Engineer: A phenylalanine at the end of a helix, just after two arginines, marks this site on the transposon Tn10 TetD protein. The binder is an antibody Fv.

Target: MNVSIKNNSDINDLARWIDDHLEMELSVDIVAKKAGYSKWYLQRLYKYVIGIPLGRYIRDSRLTNAAEELRSTTESVTTIAFKYQFDSQQTFTRAFTRRFGISPVAYRKLAKEEVRWNG

Starting design: VH: EVQLVQSGAEVKKPGASVKVSCKASGYNFTDYQTHWVRQAPGQGLEWIGYIILIIRIRTYRRKFQGRVTMTADTSTSTVYMELSSLRSEDTAVYYCARRLTTPDDSIGLDYWGQGTLVTVSS VL: DVQVTQSPSSLSASVGDRVTITCRSSQSLLDDSGDNLLSWYLHKPGKAPQLLIYEASNRASGVPDRFSGSGSGTDFTLTISSLQPEDFATYYCQQLLSSSYTFGQGTKVEIK

In silico complex, binder last:
């Protein structure tokens, strides 16, 4: 795949924009319109530049932000699930647990104990 | 090309500690679960625990709770497993492995380190 | 912890044989979406384990099609349709539903 400096810059700008809009609808249609590319080309370009597919990037970023909210707030798991565009608490809990190996409730409990890192 | 490269073999006395390293390359290791698995001579695979940095989680099998610590160094892309109060039964080959998961797929341990032999003897 | 038990513990077979290994879980490995969270691995002495099958029936990348997985809930099977000389190894199942991520005790396949 032949990728220009402009293409690379556009995708990195888009990724930052996505990171700022994770609570909003981010269908491929909406994201492609924002980026100024066709849906098919955007998905190929995004995977090439970012290293993972666009849809996966959005879902993983939402789950990571949800984890931050679980740690830093007292908002219910249900509220956080809908905030990040999951259809239900059940769908969110499944996705979170598959991604991180721990349920949202269990994660919140552990986060109160703060895990130290040497990183 | 995903790689996990582990530190070399170690010989330890009972009561000592060992720290095994696992250097990741070819992927953003902070986003993935890194698991540790061991195999004692003549035995099967035994799961020890995992670490995932992006949400700051360490989970250990209950059997190892209190003796195992997993840490990481993001500047060198390296995960560590330290096992303390070593006994002869801890003699084993220790593996690190990456778990690839997505919300749509639950993938097993897809890339493994080469293994590190830890021998505990007096 | 979820326990997984393999059968048989060992077997001997000839090249070309069909080999079947079973794995039984102490509880259902179906998640809420109907996916069976069970993986199969191949392990040879002196080498790292290799993922063969994930989610009970999906072949991992680069794994020959003579390897197949089946089963659901608590009972799972790994099948090698025509055993090859390089398939001499120990095979492990692993459950990935609970946070204990338990392996079966292994099945050693010896080629006559």
């Amino acid at each position: 795949m032949n990728v220009s400096i402009k293409n690379n810059s556009d995708i990195n700008d888009l990724a930052r924009w996505i990171d700022d809009h994770l609570e909003m609808e981010l269908s491929v249609d909406i994201v492609a319109k924002k980026a100024g590319y066709s849906k098919w080309y955007l998905q190929r370009l995004y995977k090439y530049v970012i290293g993972i597919p666009l849809g996966r990037y959005i879902r993983d970023s939402r789950l990571t932000n949800a984890a931050e909210e679980l740690r830093s707030t007292t908002e219910s798991v249900t509220t956080i699930a809908f905030k990040y565009q999951f259809d239900s608490q059940q769908t969110f809990t499944r996705a979170f647990t598959r991604r991180f190996g721990i349920s949202p409730v269990a994660y919140r409990k552990l986060a109160k104990e703060e895990v130290r890192w040497n990183g | 090309e995903v790689q996990l490269v582990q530190s070399g073999a170690e010989v330890k006395k009972p009561g000592a500690s060992v720290k095994v390293s696992c250097k990741a390359s070819g992927y953003n290791f902070t986003d993935y679960q890194t698991h540790w698995v061991r195999q004692a001579p003549g035995q099967g695979l035994e799961w020890i625990g995992y670490i995932i940095l992006i949400i700051r989680i360490r989970t250990y099998r209950r059997k190892f709770q209190g003796r195992v610590t997993m840490t990481a160094d993001t500047s060198t892309s390296t995960v560590y497993m330290e096992l303390s109060s070593l006994r002869s039964e801890d003699t084993a080959v220790y593996y690190c492995a990456r778990r690839l998961t997505t919300p749509d797929d639950s993938i097993g341990l897809d890339y493994w380190g080469q293994g590190t032999l830890v021998t505990v003897s007096s | 912890d979820v326990q997984v038990t393999q059968s048989p513990s060992s077997l001997s077979a000839s090249v070309g044989d069909r080999v079947t290994i079973t794995c039984r879980s102490s509880q259902s490995l179906l998640d809420d979406s109907g996916d069976n969270l069970l993986s199969w691995y191949l392990h040879k002495p002196g080498k790292a384990p290799q993922l063969l099958i994930y989610e009970a029936s999906n072949r991992a990348s680069g794994v020959p099609d003579r390897f197949s997985g089946s089963g659901s809930g608590t009972d799972f099977t790994l099948t090698i349709s025509s055993l090859q000389p390089e398939d001499f190894a120990t095979y492990y199942c692993q459950q990935l539903l609970s946070s204990s991520y338990t392996f079966g005790q292994g099945t050693k396949v010896e080629i006559k």

Analyst: The structures and binding effects, however believable, are computed rather than measured. HC and LC mark the antibody's heavy and light chains, each numbered sequentially. Every trial modifies the best design so far, the template.

Engineer: What does HC Ile55Gln do? The isoleucine, in CDR-H2, nestles against target Ala67, Phe100 and Tyr107.

Analyst: It is predicted to weaken binding greatly, and the variant cannot be placed reliably. A polar amide probably suits this hydrophobic patch poorly.

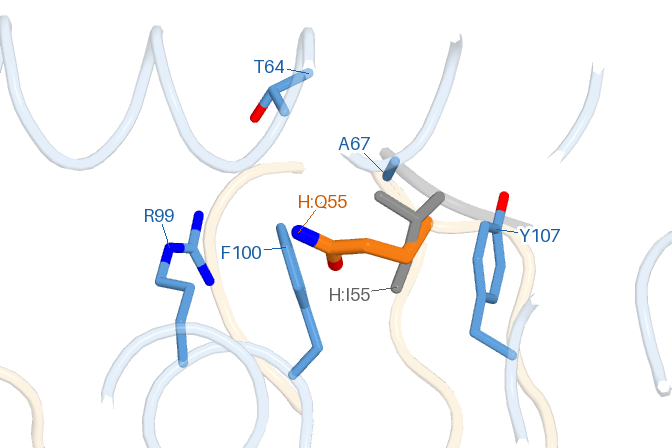
HC Ile55Gln overlaid on the template's pose, with the old side chain gray, the new one orange, and target residues including Ala67, Phe100 and Tyr107 blue. In every panel, a dashed line is a polar contact in that particular model; some don't hold up in repeat predictions, and the text doesn't count them.

Engineer: And HC Asp31Tyr with HC Arg58Phe? The CDR-H1 aspartate's backbone hydrogen-bonds to target Arg99, and the arginine lies against target Trp117.

Analyst: The pair is predicted to be harmless, without gain. Tyrosine keeps the backbone bond, which needs no particular side chain, while phenylalanine finds no lasting partner.

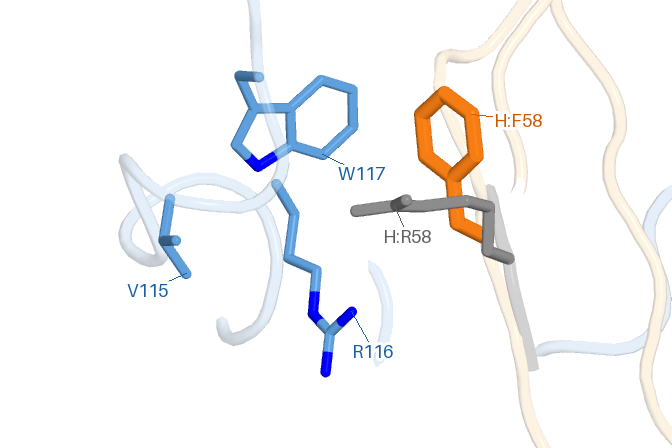
HC Arg58Phe beside target Val115, Arg116 and Trp117.

Engineer: Suppose HC Asp31Tyr comes with HC Ser106Leu, whose CDR-H3 serine grazes target Arg98.

Analyst: Predicted binding stays about level. Leucine rests against target Arg98, but HC Asp104 loses its backbone bond there, perhaps an even trade.

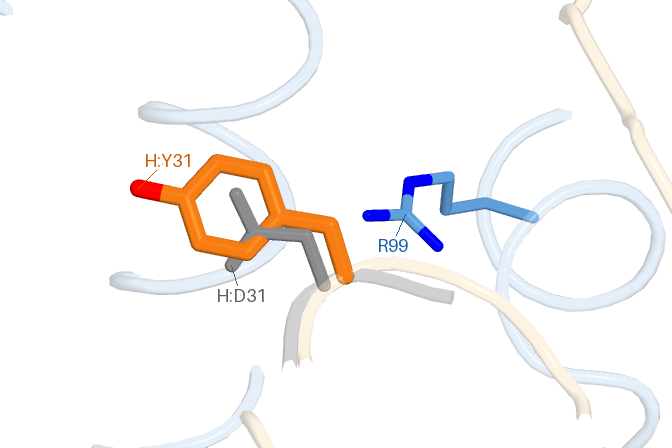
HC Asp31Tyr beside target Arg99.

Engineer: What about HC Ser106Ile alone, at that same glancing contact?

Analyst: It is computed to be neutral. Isoleucine also only brushes target Arg98, apparently burying little extra surface.

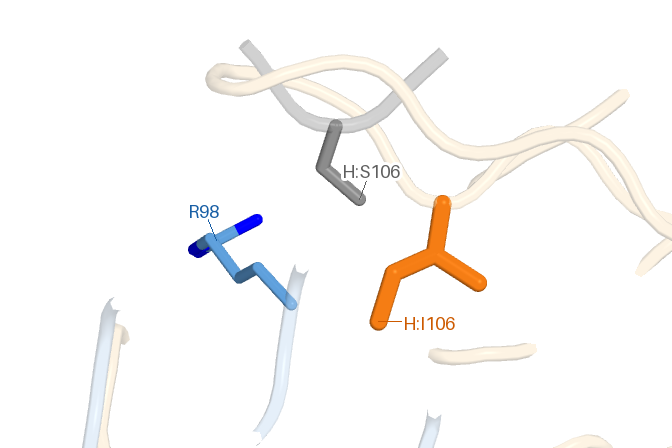
HC Ser106Ile beside target Arg98.

Engineer: How do HC Pro103Tyr and LC Ser33Ala fare? The proline touches target Arg59 and Ala95 and bonds through its backbone to target Arg94, which the serine also meets.

Analyst: The variant is about as likely to bind, by the model. Tyrosine adds target Phe86, and its backbone bond switches to target Asp60. Alanine keeps the serine's contact. There seems to be room for a larger ring, but no reward.

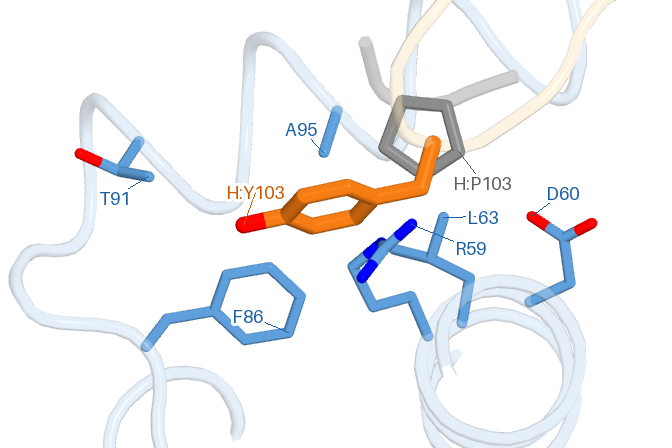
HC Pro103Tyr among target Arg59, Asp60, Phe86 and Ala95.

Engineer: Take HC Asp31Tyr with HC Arg56Asn. That arginine leans on target Trp117, near the likewise positive target Arg71.

Analyst: Little change in binding is predicted. Tyrosine reaches target Asp60, while asparagine merely skims target Glu114. Lost packing against target Trp117 may cancel any relief from repulsion.

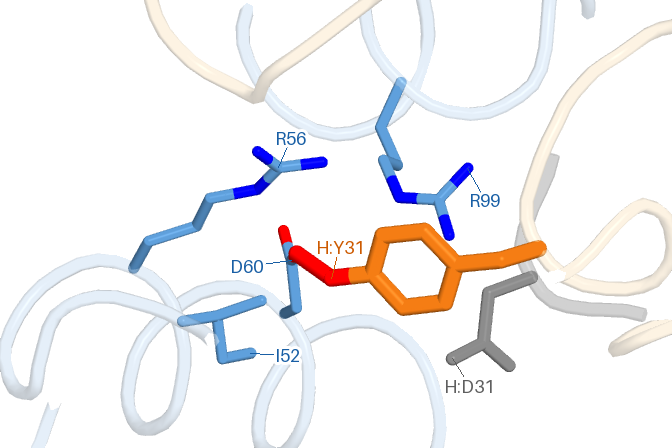
HC Asp31Tyr with target Ile52, Arg56, Asp60 and Arg99.

Engineer: LC Asp31Trp replaces a CDR-L1 residue salt-bridged to target Arg98. What follows?

Analyst: It is predicted to be harmless, and the start remains the template. Tryptophan lies against target Arg94 and Thr97, plausibly making up for the bridge.

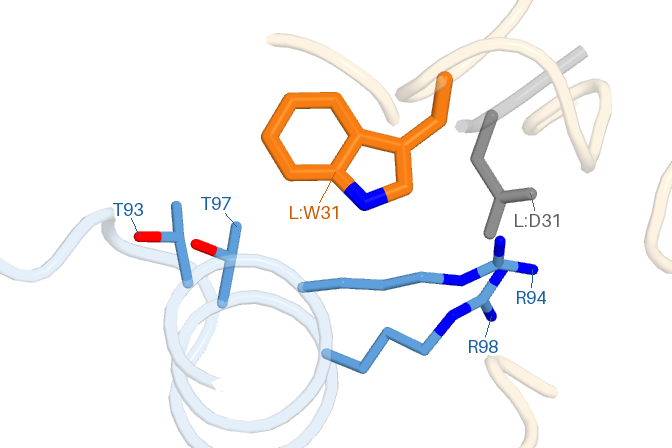
LC Asp31Trp near target Arg94, Thr97 and Arg98.

Engineer: And HC Arg99Phe, where the CDR-H3 arginine has no stable contact with the target?

Analyst: It is predicted to strengthen binding and becomes the template. Phenylalanine only grazes target Arg98; LC Ser33 gains a hydrogen bond to that residue, while HC Thr101 loses its bonds to the target backbone. The contacts give no clear explanation, though removing positive charge near an arginine-rich surface may help.

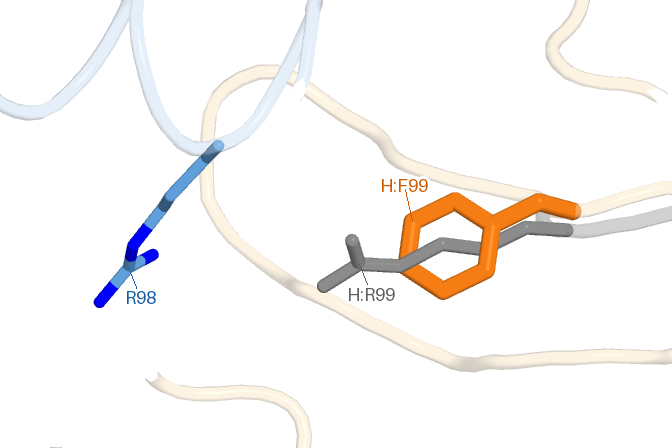
HC Arg99Phe beside target Arg98.

Engineer: What of HC Ile57Leu with HC Asp105Ser? The isoleucine sits against target Ile102 and Tyr107, and the aspartate hardly reaches target Arg98.

Analyst: Together they are computed to be strongly favorable, and both enter the template. The pose shifts, with leucine against target Tyr107, Leu110 and Ala111 and serine still peripheral. HC Asp31 gains a salt bridge to target Arg99, and HC Gln33 now bonds to the backbone of target Phe100 and Gly101. Leucine's different branching may encourage this seating, but neither substitution is isolated.

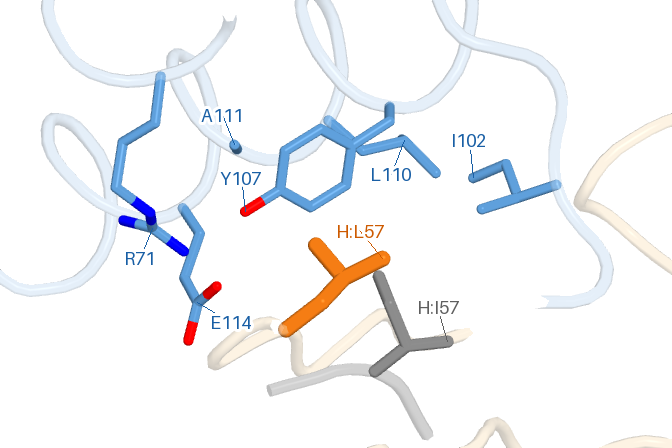
HC Ile57Leu among target Ile102, Tyr107, Leu110 and Ala111.

Engineer: Consider HC Gln33Leu with HC Arg56Gln. The glutamine makes those backbone bonds, while the arginine now bridges to target Glu68 and rests on target Arg71.

Analyst: This variant is far less likely to bind, by the model. Leucine touches target Phe100, but its side chain cannot hydrogen-bond. The new glutamine keeps a backbone bond to target Arg71 and meets target Trp117, without the salt bridge. Either polar loss could matter.

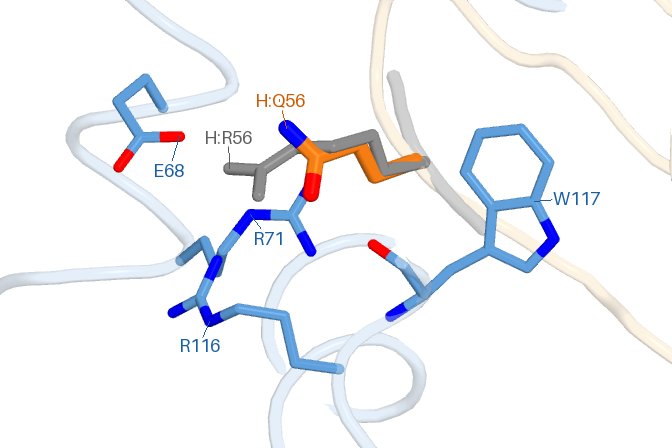
HC Arg56Gln with target Glu68, Arg71 and Trp117.

Engineer: Does LC Ser99Ala matter? This CDR-L3 serine lightly touches target Leu110.

Analyst: It is computed to be neutral and is not kept. Alanine's contact is equally faint, so the hydroxyl probably contributes little.

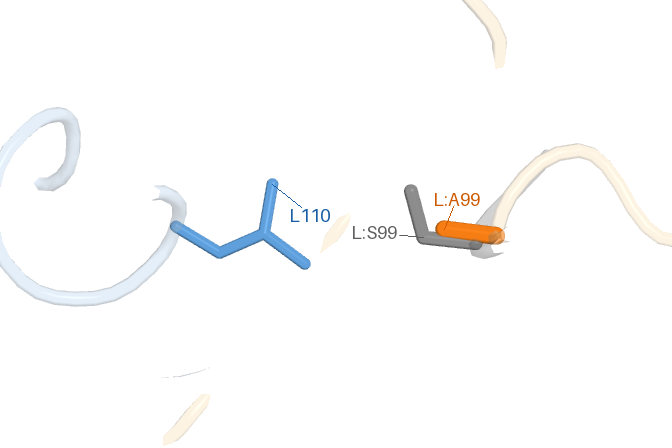
LC Ser99Ala beside target Leu110.

Engineer: What about HC Asp31Tyr alone, with the aspartate now paired with target Arg99?

Analyst: Here it is predicted to be harmful. A backbone bond replaces the salt bridge, and HC Gln33 loses its bonds to target Phe100 and Gly101. The earlier trials probably tolerated tyrosine because that pose had no such bridge to lose.

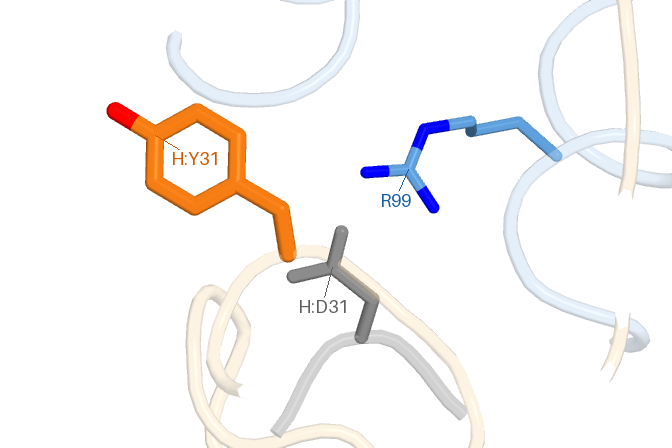
HC Asp31Tyr next to target Arg99.

Engineer: And HC Arg56Leu, at the arginine contacting target Glu68 and Arg71?

Analyst: Predicted binding hardly moves, so the template stands. Leucine gives up the bridge but still lies against target Arg71, and shedding the like charge may compensate. That suggests HC Gln33Leu is the costlier half of the earlier pair.

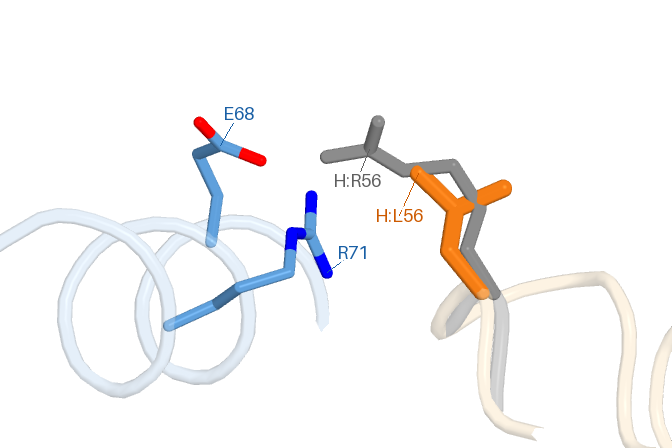
HC Arg56Leu with target Glu68 and Arg71.

Engineer: How about HC Ser106Ile with LC Asp31Ser? Both old residues engage target Arg98, the serine now by a hydrogen bond and the aspartate by a salt bridge.

Analyst: The pair is predicted to be helpful and is carried forward. Isoleucine skims target Thr97 and Arg98, and the new serine has no persistent contact. However, the backbones of HC Pro103 and HC Asp104 gain bonds to target Arg98, which may be freed to settle against CDR-H3. HC Ser106Ile alone is neutral on an older template, so the credit cannot be divided.

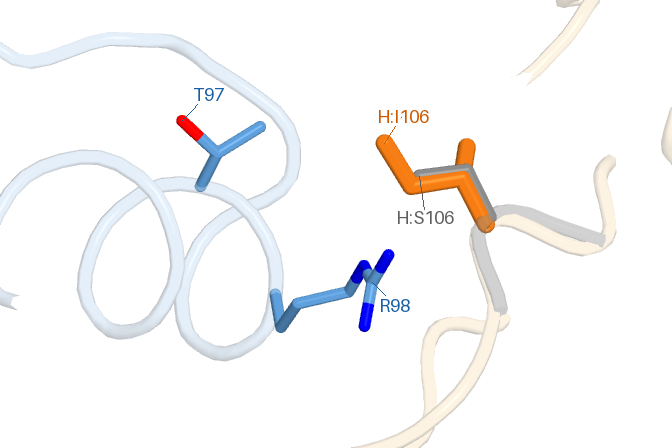
HC Ser106Ile near target Thr97 and Arg98.

Engineer: What happens with HC Ile106Leu and LC Leu30Val? The isoleucine has only those light contacts, and the LC leucine has no steady ones.

Analyst: They are predicted to be harmless but are not adopted. The new leucine sits more fully against target Thr97 and Arg98, while valine stays unengaged. Closer packing here again seems to earn little.

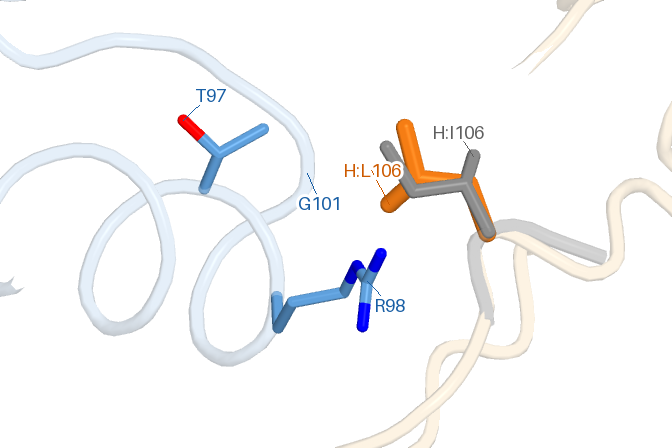
HC Ile106Leu near target Thr97, Arg98 and Gly101.

Engineer: And HC Gln33Leu with HC Thr102Glu? The glutamine holds the backbone of target Phe100 and Gly101, and the threonine brushes target Arg98.

Analyst: They are computed to be strongly unfavorable. Leucine touches target Phe100 and glutamate pairs with target Arg56, but the pose shifts, and the bridges to target Arg99 and Glu68 disappear. Both trials containing HC Gln33Leu fare badly, which implicates the lost hydrogen bonds without isolating them.

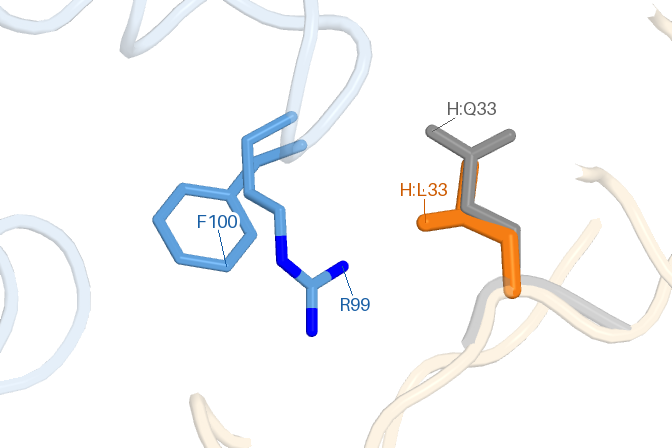
HC Gln33Leu near target Arg99 and Phe100, with the old binder overlaid on the new pose.

Engineer: Which design comes out best overall?

Analyst: The one carrying HC Ile57Leu, HC Arg99Phe, HC Asp105Ser, HC Ser106Ile and LC Asp31Ser. By the model, it is far more likely to bind than the start, and its interface is predicted with confidence.

Final design: VH: EVQLVQSGAEVKKPGASVKVSCKASGYNFTDYQTHWVRQAPGQGLEWIGYIILIIRLRTYRRKFQGRVTMTADTSTSTVYMELSSLRSEDTAVYYCARFLTTPDSIIGLDYWGQGTLVTVSS VL: DVQVTQSPSSLSASVGDRVTITCRSSQSLLSDSGDNLLSWYLHKPGKAPQLLIYEASNRASGVPDRFSGSGSGTDFTLTISSLQPEDFATYYCQQLLSSSYTFGQGTKVEIK

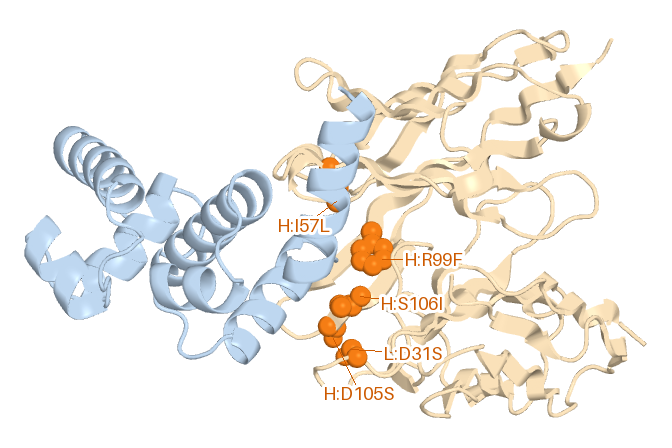
The final complex, with the target pale blue, the binder pale orange, and side chains that differ from the start as orange spheres.

Engineer: So what does this target want from a binder?

Analyst: The predictions favor aliphatic CDR-H2 side chains on its hydrophobic patch: HC Ile55 against target Ala67, Phe100 and Tyr107, and HC Leu57 against target Tyr107 and Leu110. They also favor an amide at HC position 33 for the exposed target backbone and, in the final pose, an acid at HC position 31 for target Arg99. Target Arg98 is held by the CDR-H3 backbone and LC Asp35, with phenylalanine preferred to arginine at nearby HC position 99.

They argue against making HC position 55 polar or trading the CDR-H1 polar contacts for bulk. Extra packing at HC positions 103 and 106 brings no evident predicted gain.